Engineer: The target is 50S ribosomal protein L7/L12, from Bacteria candidate phyla.

Target sequence: MGKIIEGHFDGQNMIGPDGKTYPVPANYASKSKLIEGDTLKLTIATDGSFIYKQIGPIERKKLIARIELDNGQYVAVVGDNHYKVLYASVTYFKAQPGDEVTIVLPMSGEANWAAIEAVIGA

Starting minibinder: QRLSEIERFFLRLLRRMRRNGGQPEPPENAEEDENGGIGYFPPDDDEYITRYSIEQLEEIFRQLQQ

A model of the two together, with the target as the first chain:
């Protein structure tokens, strides 16, 4: 018998209903453009497979940002705002510092992380 | 005692995996992640499947205990 955990994405991992942190693969988060607040379902099968599904995406807004590397951390810059981006997103989209990108953020509220949607001009 | 339901599940999972000698081979399109898991999207699906080594599952278990 497997185990099902539903929780929300915090920008890197999933916070379960027990308050515990469950891993979210960075490649999954990057390719699926997960953002803080998205509801995920994690099924842990008896063979040890972790199966992830997005079951409650939150409303999104899109902005144009510039990618920068700030002390070893990639960020997307929109005016005075800096949003962290996953390294796996930068490599997947082949973004470089100085590139303009479209990013995805929660429609409302604050966020520390942004998802990369596309490199502009790619 | 002192172990949550999820922690007991992980102990049973680890015991089962140690007895069976490992996990099935992943498909050729699977990619290694930063955490060392090996993951992929099945065809025409928005589900994502990742598999962790026994050592990585032990680490996840330790983190869940905190």
């Amino acid at each position: 018998m497997g185990k099902i955990i539903e929780g929300h994405f915090d920008g890197q991992n999933m916070i379960g209903p027990d308050g515990k942190t469950y891993p979210v693969p960075a490649n999954y988060a990057s390719k699926s453009k997960l953002i803080e607040g998205d509801t995920l379902k994690l099924t842990i099968a008896t063979d040890g497979s972790f199966i992830y599904k997005q079951i409650g995406p939150i409303e999104r807004k899109k902005l144009i940002a510039r990618i920068e590397l700030d002390n070893g951390q990639y960020v997307a810059v929109v005016g005075d705002n800096h949003y962290k981006v996953l390294y796996a997103s930068v490599t997947y989209f082949k973004a470089q510092p100085g590139d303009e990108v479209t990013i995805v953020l929660p429609m409302s509220g604050e966020a520390n992380w942004a998802a990369i949607e596309a490199v502009i001009g790619a | 005692q002192r172990l949550s339901e999820i922690e007991r599940f992980f102990l049973r999972l680890l015991r089962r995996m140690r007895r069976n000698g490992g996990q099935p081979e992943p498909p050729e399109n699977a990619e290694e992640d930063e955490n060392g898991g090996i993951g992929y999207f099945p065809p025409d699906d928005d589900e994502y499947i990742t598999r962790y080594s026994i050592e990585q599952l032990e680490e996840i278990f330790r983190q869940l205990q905190q």

Analyst: All structures and binding effects discussed here are predicted rather than measured.

Engineer: The first trial changes binder Arg16 to Pro and Tyr48 to Val. What happens?

Analyst: Predicted affinity is much lower. Originally, Arg16 in the first helix rests against target Thr46, while Tyr48 in the third strand covers target Pro25 and Tyr28 and pairs backbones with target Tyr52. The mutant cannot be placed reliably, so its contacts are unknown. Proline may disrupt the helix, and valine may be too small to replace the ring.

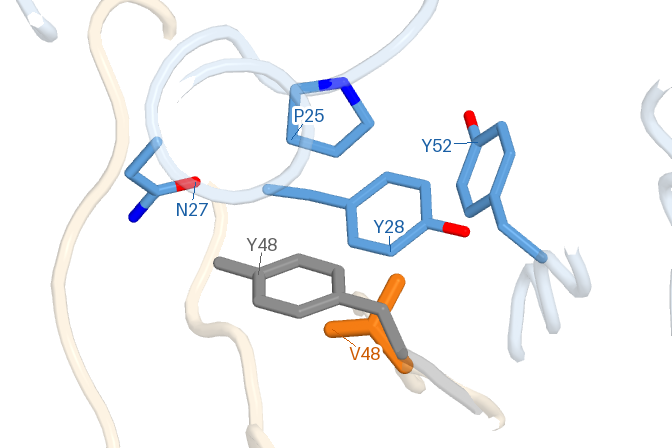
Binder Tyr48 to Val is shown with target Pro25, Asn27, Tyr28 and Tyr52, the old side chain in gray, the new in orange and the target in blue. Here and below, any dashes link polar atoms that lie close in one sampled model; the text follows the consensus of the predictions, so the two can differ.

Engineer: What about Leu13 to Tyr, Glu34 to Asp, Asp46 to Gln and Arg51 to Lys?

Analyst: That ranks far below the start. Tyr13 keeps leucine's contacts with target Thr46 and Gly48 and adds a hydrogen bond to the Gly48 backbone, while Lys51 gains a salt bridge to target Asp47. Binder loop positions 34 and 46 keep their neighbors. These contacts do not explain the drop.

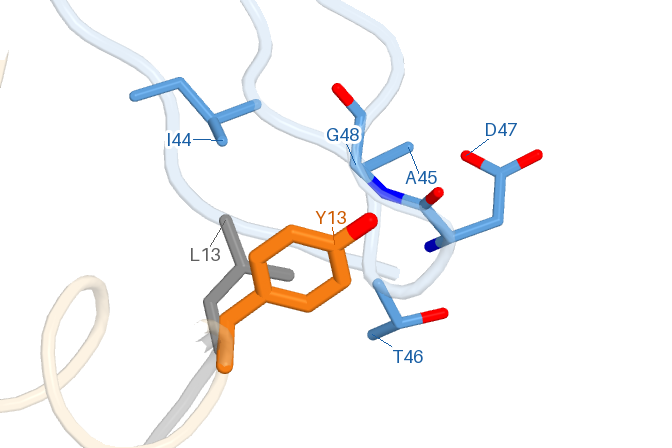
Binder Leu13 to Tyr appears beside target residues Ile44 through Gly48.

Engineer: And Asp33 to Ala with Leu64 to Ile?

Analyst: The pair is computed to be strongly unfavorable. Asp33, in the first strand, hydrogen-bonds to the backbone of target Ala26 and Asn27, which alanine's methyl group cannot do. Ile64, in the second helix, preserves leucine's contacts with target Lys20 and Tyr22. Losing aspartate is the likelier cause, though it is not isolated.

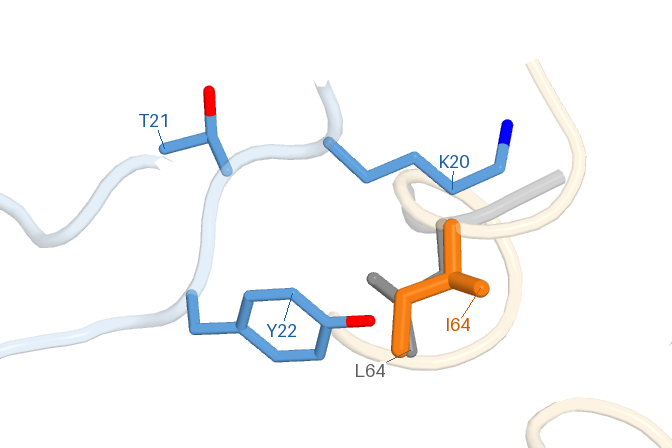
Binder Leu64 to Ile is drawn with target Lys20, Thr21 and Tyr22.

Engineer: How do Arg16 to Leu and Asp33 to Leu fare?

Analyst: They rank lower than the start. Leu16 only grazes target Thr46. Leu33 lies against target Pro25 and Asn27 but lacks aspartate's hydrogen bonds, and binder Glu32 loses its backbone bond to that asparagine. Nonpolar contact seems a poor substitute here.

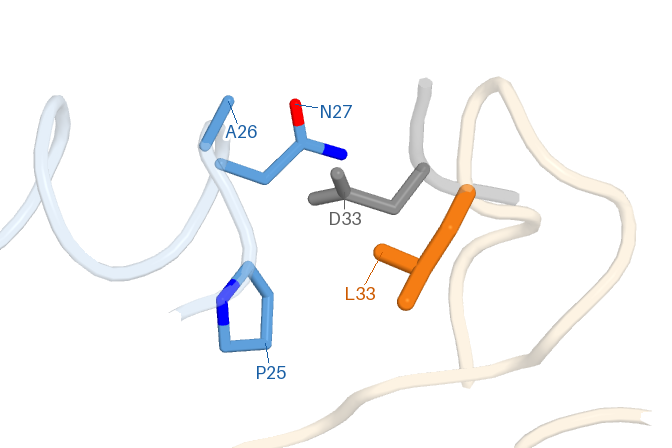
Binder Asp33 to Leu is shown with target Pro25, Ala26 and Asn27.

Engineer: What comes of Glu31 to Asp and Tyr48 to Trp?

Analyst: Predicted affinity is far lower. The binder shifts, and neither new residue holds a lasting contact. Gone are Glu31's salt bridge to target Lys31 and Tyr48's backbone pairing with target Tyr52. The shorter acid may not reach, or the larger ring may not fit.

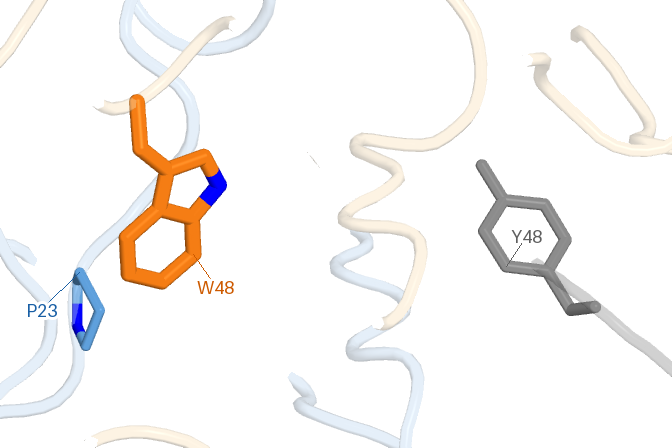
Binder Tyr48 to Trp is shown with target Pro23, the old binder overlaid on the new pose.

Engineer: Suppose we take Glu5 to Val and Phe10 to Ser, both in the first helix.

Analyst: The ranking is essentially unchanged, so the start remains the best design so far. Val5 gives up the salt bridge to target Lys3, and Ser10 touches target Phe50 but no longer Ile44. New polar contacts may compensate, including binder Ser4 with target Tyr22 and binder Glu7 with target Lys20.

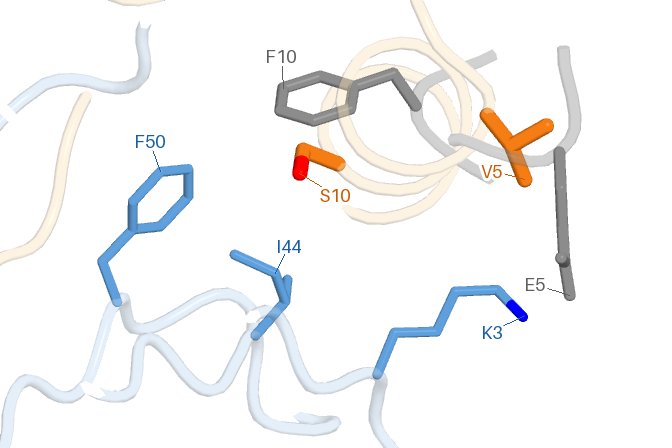
Binder Phe10 to Ser and Glu5 to Val appear with target Lys3, Ile44 and Phe50.

Engineer: What about Phe10 to Gln, Met17 to Asn, Glu34 to Lys and Thr50 to Ser?

Analyst: Together they rank much lower. Gln10 and Asn17 add hydrogen bonds to the target backbone between Thr46 and Gly48. However, Ser50, lacking threonine's methyl, loses target Pro25, Lys34 leaves target Ala26, and binder Asp33 loses its contacts with both. The new bonds apparently cannot offset that loosening.

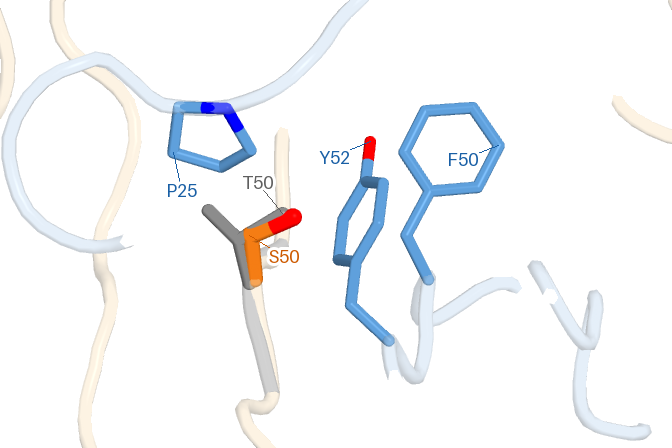
Binder Thr50 to Ser is drawn with target Pro25, Phe50 and Tyr52.

Engineer: And Asp33 to Glu with Leu64 to Phe?

Analyst: Predicted affinity is lower than for the start. Glu33 keeps the bonds to the backbone of target Ala26 and Asn27, and Phe64 still meets target Lys20 and Tyr22. Elsewhere, binder Thr50 loses target Pro25, and binder Arg51 loses its hydrogen bond to target Ser49. Either larger side chain might nudge the interface out of line.

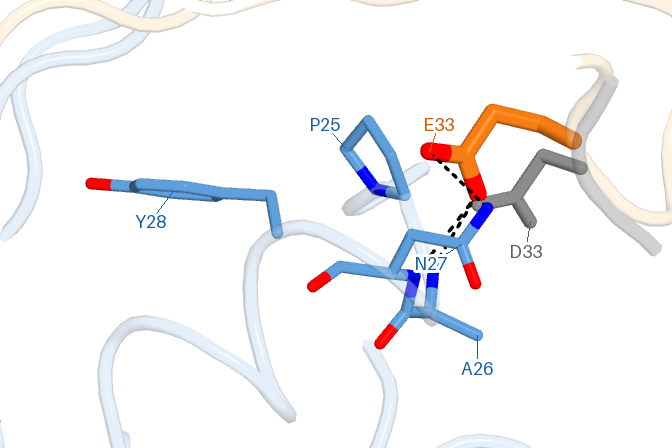
Binder Asp33 to Glu appears beside target residues Pro25 through Tyr28.

Engineer: How do Phe10 to Leu and Glu28 to Pro fare?

Analyst: Predicted affinity is higher, and this becomes the best design so far. Leu10 keeps target Ile44 but gives up Phe50, while binder loop position 28 makes no persistent contact before or after. Binder Phe9 now reaches target Thr46, and binder Glu34 reaches target Tyr87. Leucine may let the helix settle, or proline may stiffen its loop, but their effects cannot be separated.

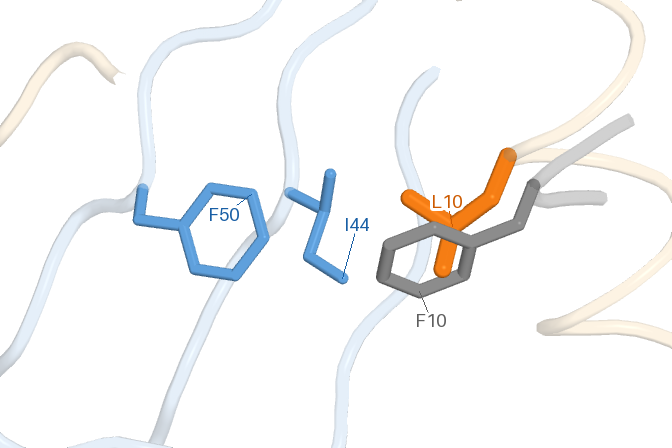
Binder Phe10 to Leu is shown with target Ile44 and Phe50.

Engineer: On that design, what do Glu5 to Gln, Leu10 to Tyr, Glu34 to Ile and Asp46 to Leu do?

Analyst: They are computed to be very unfavorable. Gln5 trades the salt bridge with target Lys3 for a hydrogen bond. Ile34 keeps target Tyr87 but loses Ala26 and a bond to the Ala88 backbone. Tyr10 regains target Phe50, while Leu46 hardly meets the target. Putting nonpolar groups in place of two loop acids may be costly.

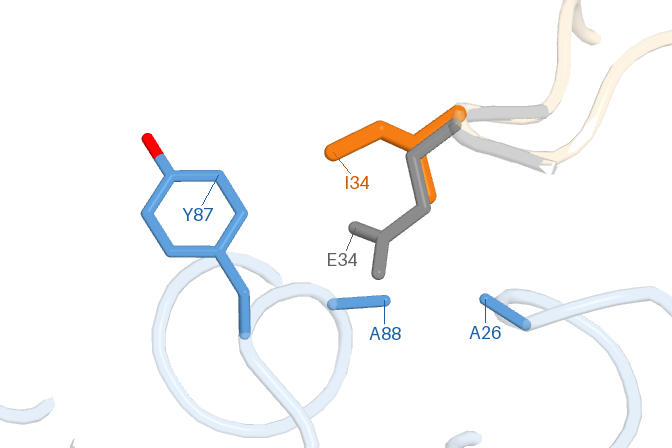
Binder Glu34 to Ile is drawn with target Ala26, Tyr87 and Ala88.

Engineer: What about Glu5 to Thr, Leu13 to Val, Phe41 to Val and Ile60 to Val?

Analyst: That ranks far below the best design so far. Phe41 lies against target Tyr28 and Lys31, and valine reaches neither. Val60 keeps target Pro23 but loses Phe50, Val13 moves from target Gly48 to Thr46, and Thr5 touches target Lys3 without a salt bridge. Shrinking these side chains together probably leaves gaps.

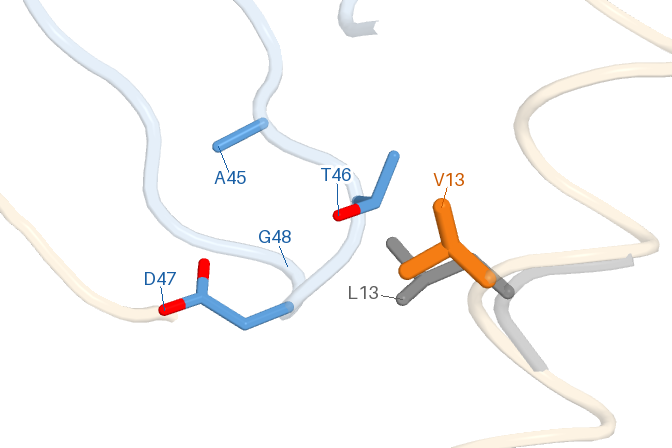
Binder Leu13 to Val appears beside target residues Ala45 through Gly48.

Engineer: And Glu5 to Asp, Ile6 to Phe, Leu13 to Arg and Tyr52 to Phe?

Analyst: Predicted affinity is much lower. Asp5 scarcely reaches target Lys3, although Phe6 adds target Leu42 and Ile44 to its neighbors and Phe52 retains target Phe50. Arg13 bonds to the backbone of target Thr46, while binder Arg16 loses that bond. The arginines may compete, but the contacts identify no clear cause.

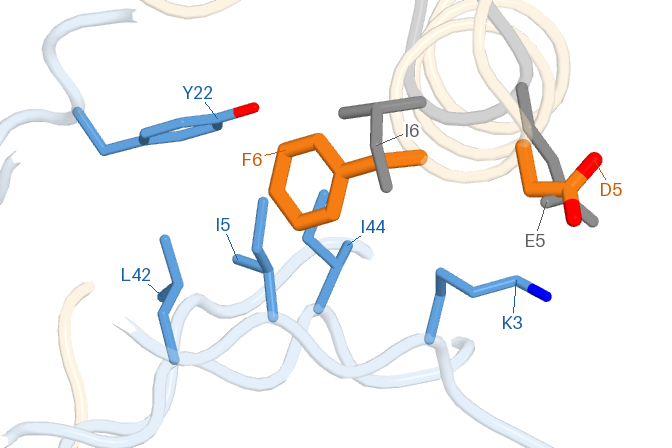
Binder Ile6 to Phe and Glu5 to Asp are shown with target Lys3, Ile5, Tyr22, Leu42 and Ile44.

Engineer: What comes of Glu31 to Arg, Asn35 to Tyr, Arg51 to Tyr and Ile60 to Arg?

Analyst: The set ranks much lower. Arg31 loses the salt bridge to target Lys31, now a like charge, and Arg60 leaves the nonpolar patch of target Pro23 and Phe50. Both are plausible costs. Tyr35 swaps a bond to the backbone of target Val24 for one to target Asn13, and Tyr51 stays against target Ser49.

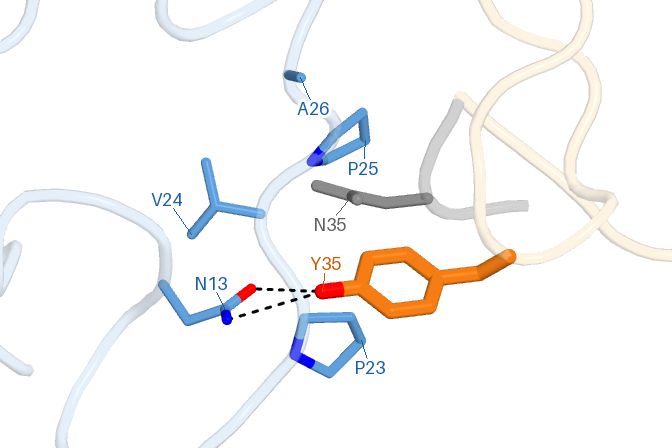
Binder Asn35 to Tyr is drawn with target Asn13 and Pro23 through Ala26.

Engineer: Suppose we take Glu5 to Leu, Glu7 to Asp, Glu47 to Met and Leu57 to Thr.

Analyst: This is computed to be strongly unfavorable. Leu5 loses target Lys3, and Asp7 loses a marginal contact with target Lys20. Met47 keeps target Ile51 but leaves Lys53, which an acid probably suits better. In the second helix, the smaller, more polar Thr57 no longer reaches target Phe50.

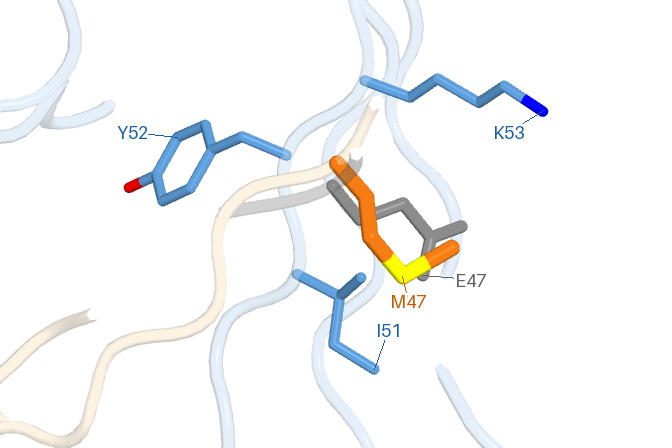
Binder Glu47 to Met appears with target Ile51, Tyr52 and Lys53.

Engineer: What about Glu5 to Pro, Leu13 to Ile, Thr50 to Val and Arg51 to Tyr?

Analyst: That ranks higher, so all four carry forward into the best design so far. Val50 replaces a hydroxyl with a methyl, keeping its backbone pairing and its contact with target Pro25 while adding packing against target Phe50 and Tyr52. Ile13 spans target Thr46 as well as Gly48. Tyr51 still meets target Ser49, and Pro5 forgoes the salt bridge to target Lys3. Closer nonpolar packing may explain the gain, though no mutation is isolated.

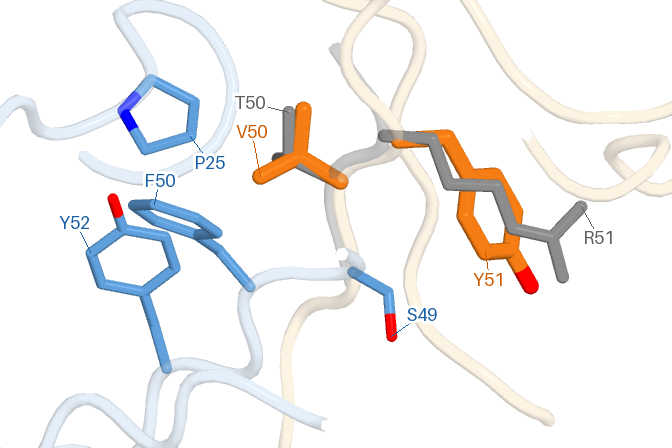
Binder Thr50 to Val and Arg51 to Tyr are shown with target Pro25, Ser49, Phe50 and Tyr52.

Engineer: From there, how do Met17 to Leu, Glu31 to Met, Tyr48 to Leu and Leu57 to Val fare?

Analyst: Predicted affinity is far lower. Uncharged Met31 loses target Lys31, and shorter Val57 loses target Phe50, against which binder Leu10 and Val50 also stop packing. Leu48 retains tyrosine's contacts, and Leu17 merely brushes target Asp47. The missing salt bridge and thinner packing are the likelier causes.

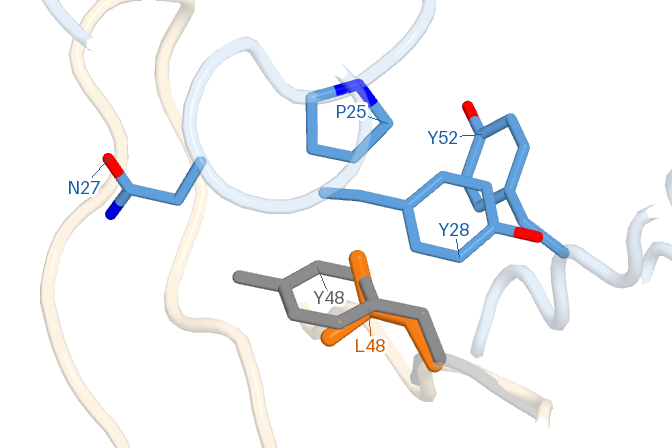
Binder Tyr48 to Leu is drawn with target Pro25, Asn27, Tyr28 and Tyr52.

Engineer: Which design ranks highest overall?

Analyst: The one carrying Glu5 to Pro, Phe10 to Leu, Leu13 to Ile, Glu28 to Pro, Thr50 to Val and Arg51 to Tyr. Its predicted affinity is higher than the start's, and its interface is modelled with confidence.

Final sequence: QRLSPIERFLLRILRRMRRNGGQPEPPPNAEEDENGGIGYFPPDDDEYIVYYSIEQLEEIFRQLQQ

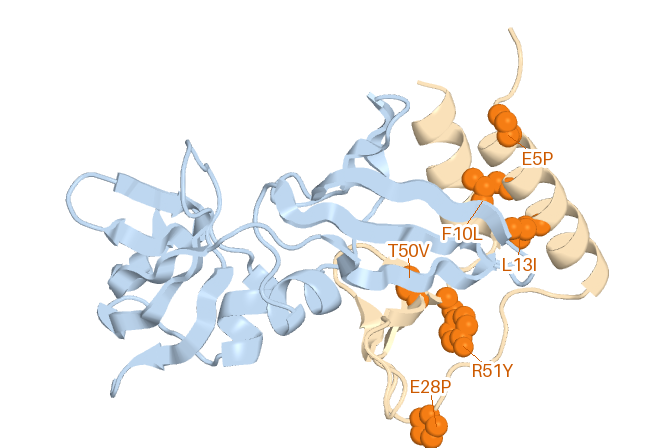
The whole final complex has the target in pale blue and the binder in pale orange, with side chains that differ from the start as orange spheres.

Engineer: So what does this target want from a binder?

Analyst: The predictions favor a strand whose positions 48 and 50 pair with the backbone of target Tyr52 and Phe50, with tyrosine at 48 and a small nonpolar valine at 50. They favor surrounding target Phe50 with binder Leu10, Tyr52, Leu57 and Ile60, covering target Tyr28 with binder Phe41, and placing aliphatic Ile13 against the target's Thr46 to Gly48 loop. Two binder acids appear to supply polar anchors: Glu31 for target Lys31, and Asp33 for the backbone of target Ala26 and Asn27. The salt bridge from binder position 5 seems dispensable.

Because mutations come in groups, these preferences are inferences. They argue against replacing binder Glu31, Asp33 or Tyr48, shrinking positions 41, 57 or 60, putting a charge at 60, and trading nonpolar packing for extra hydrogen bonds.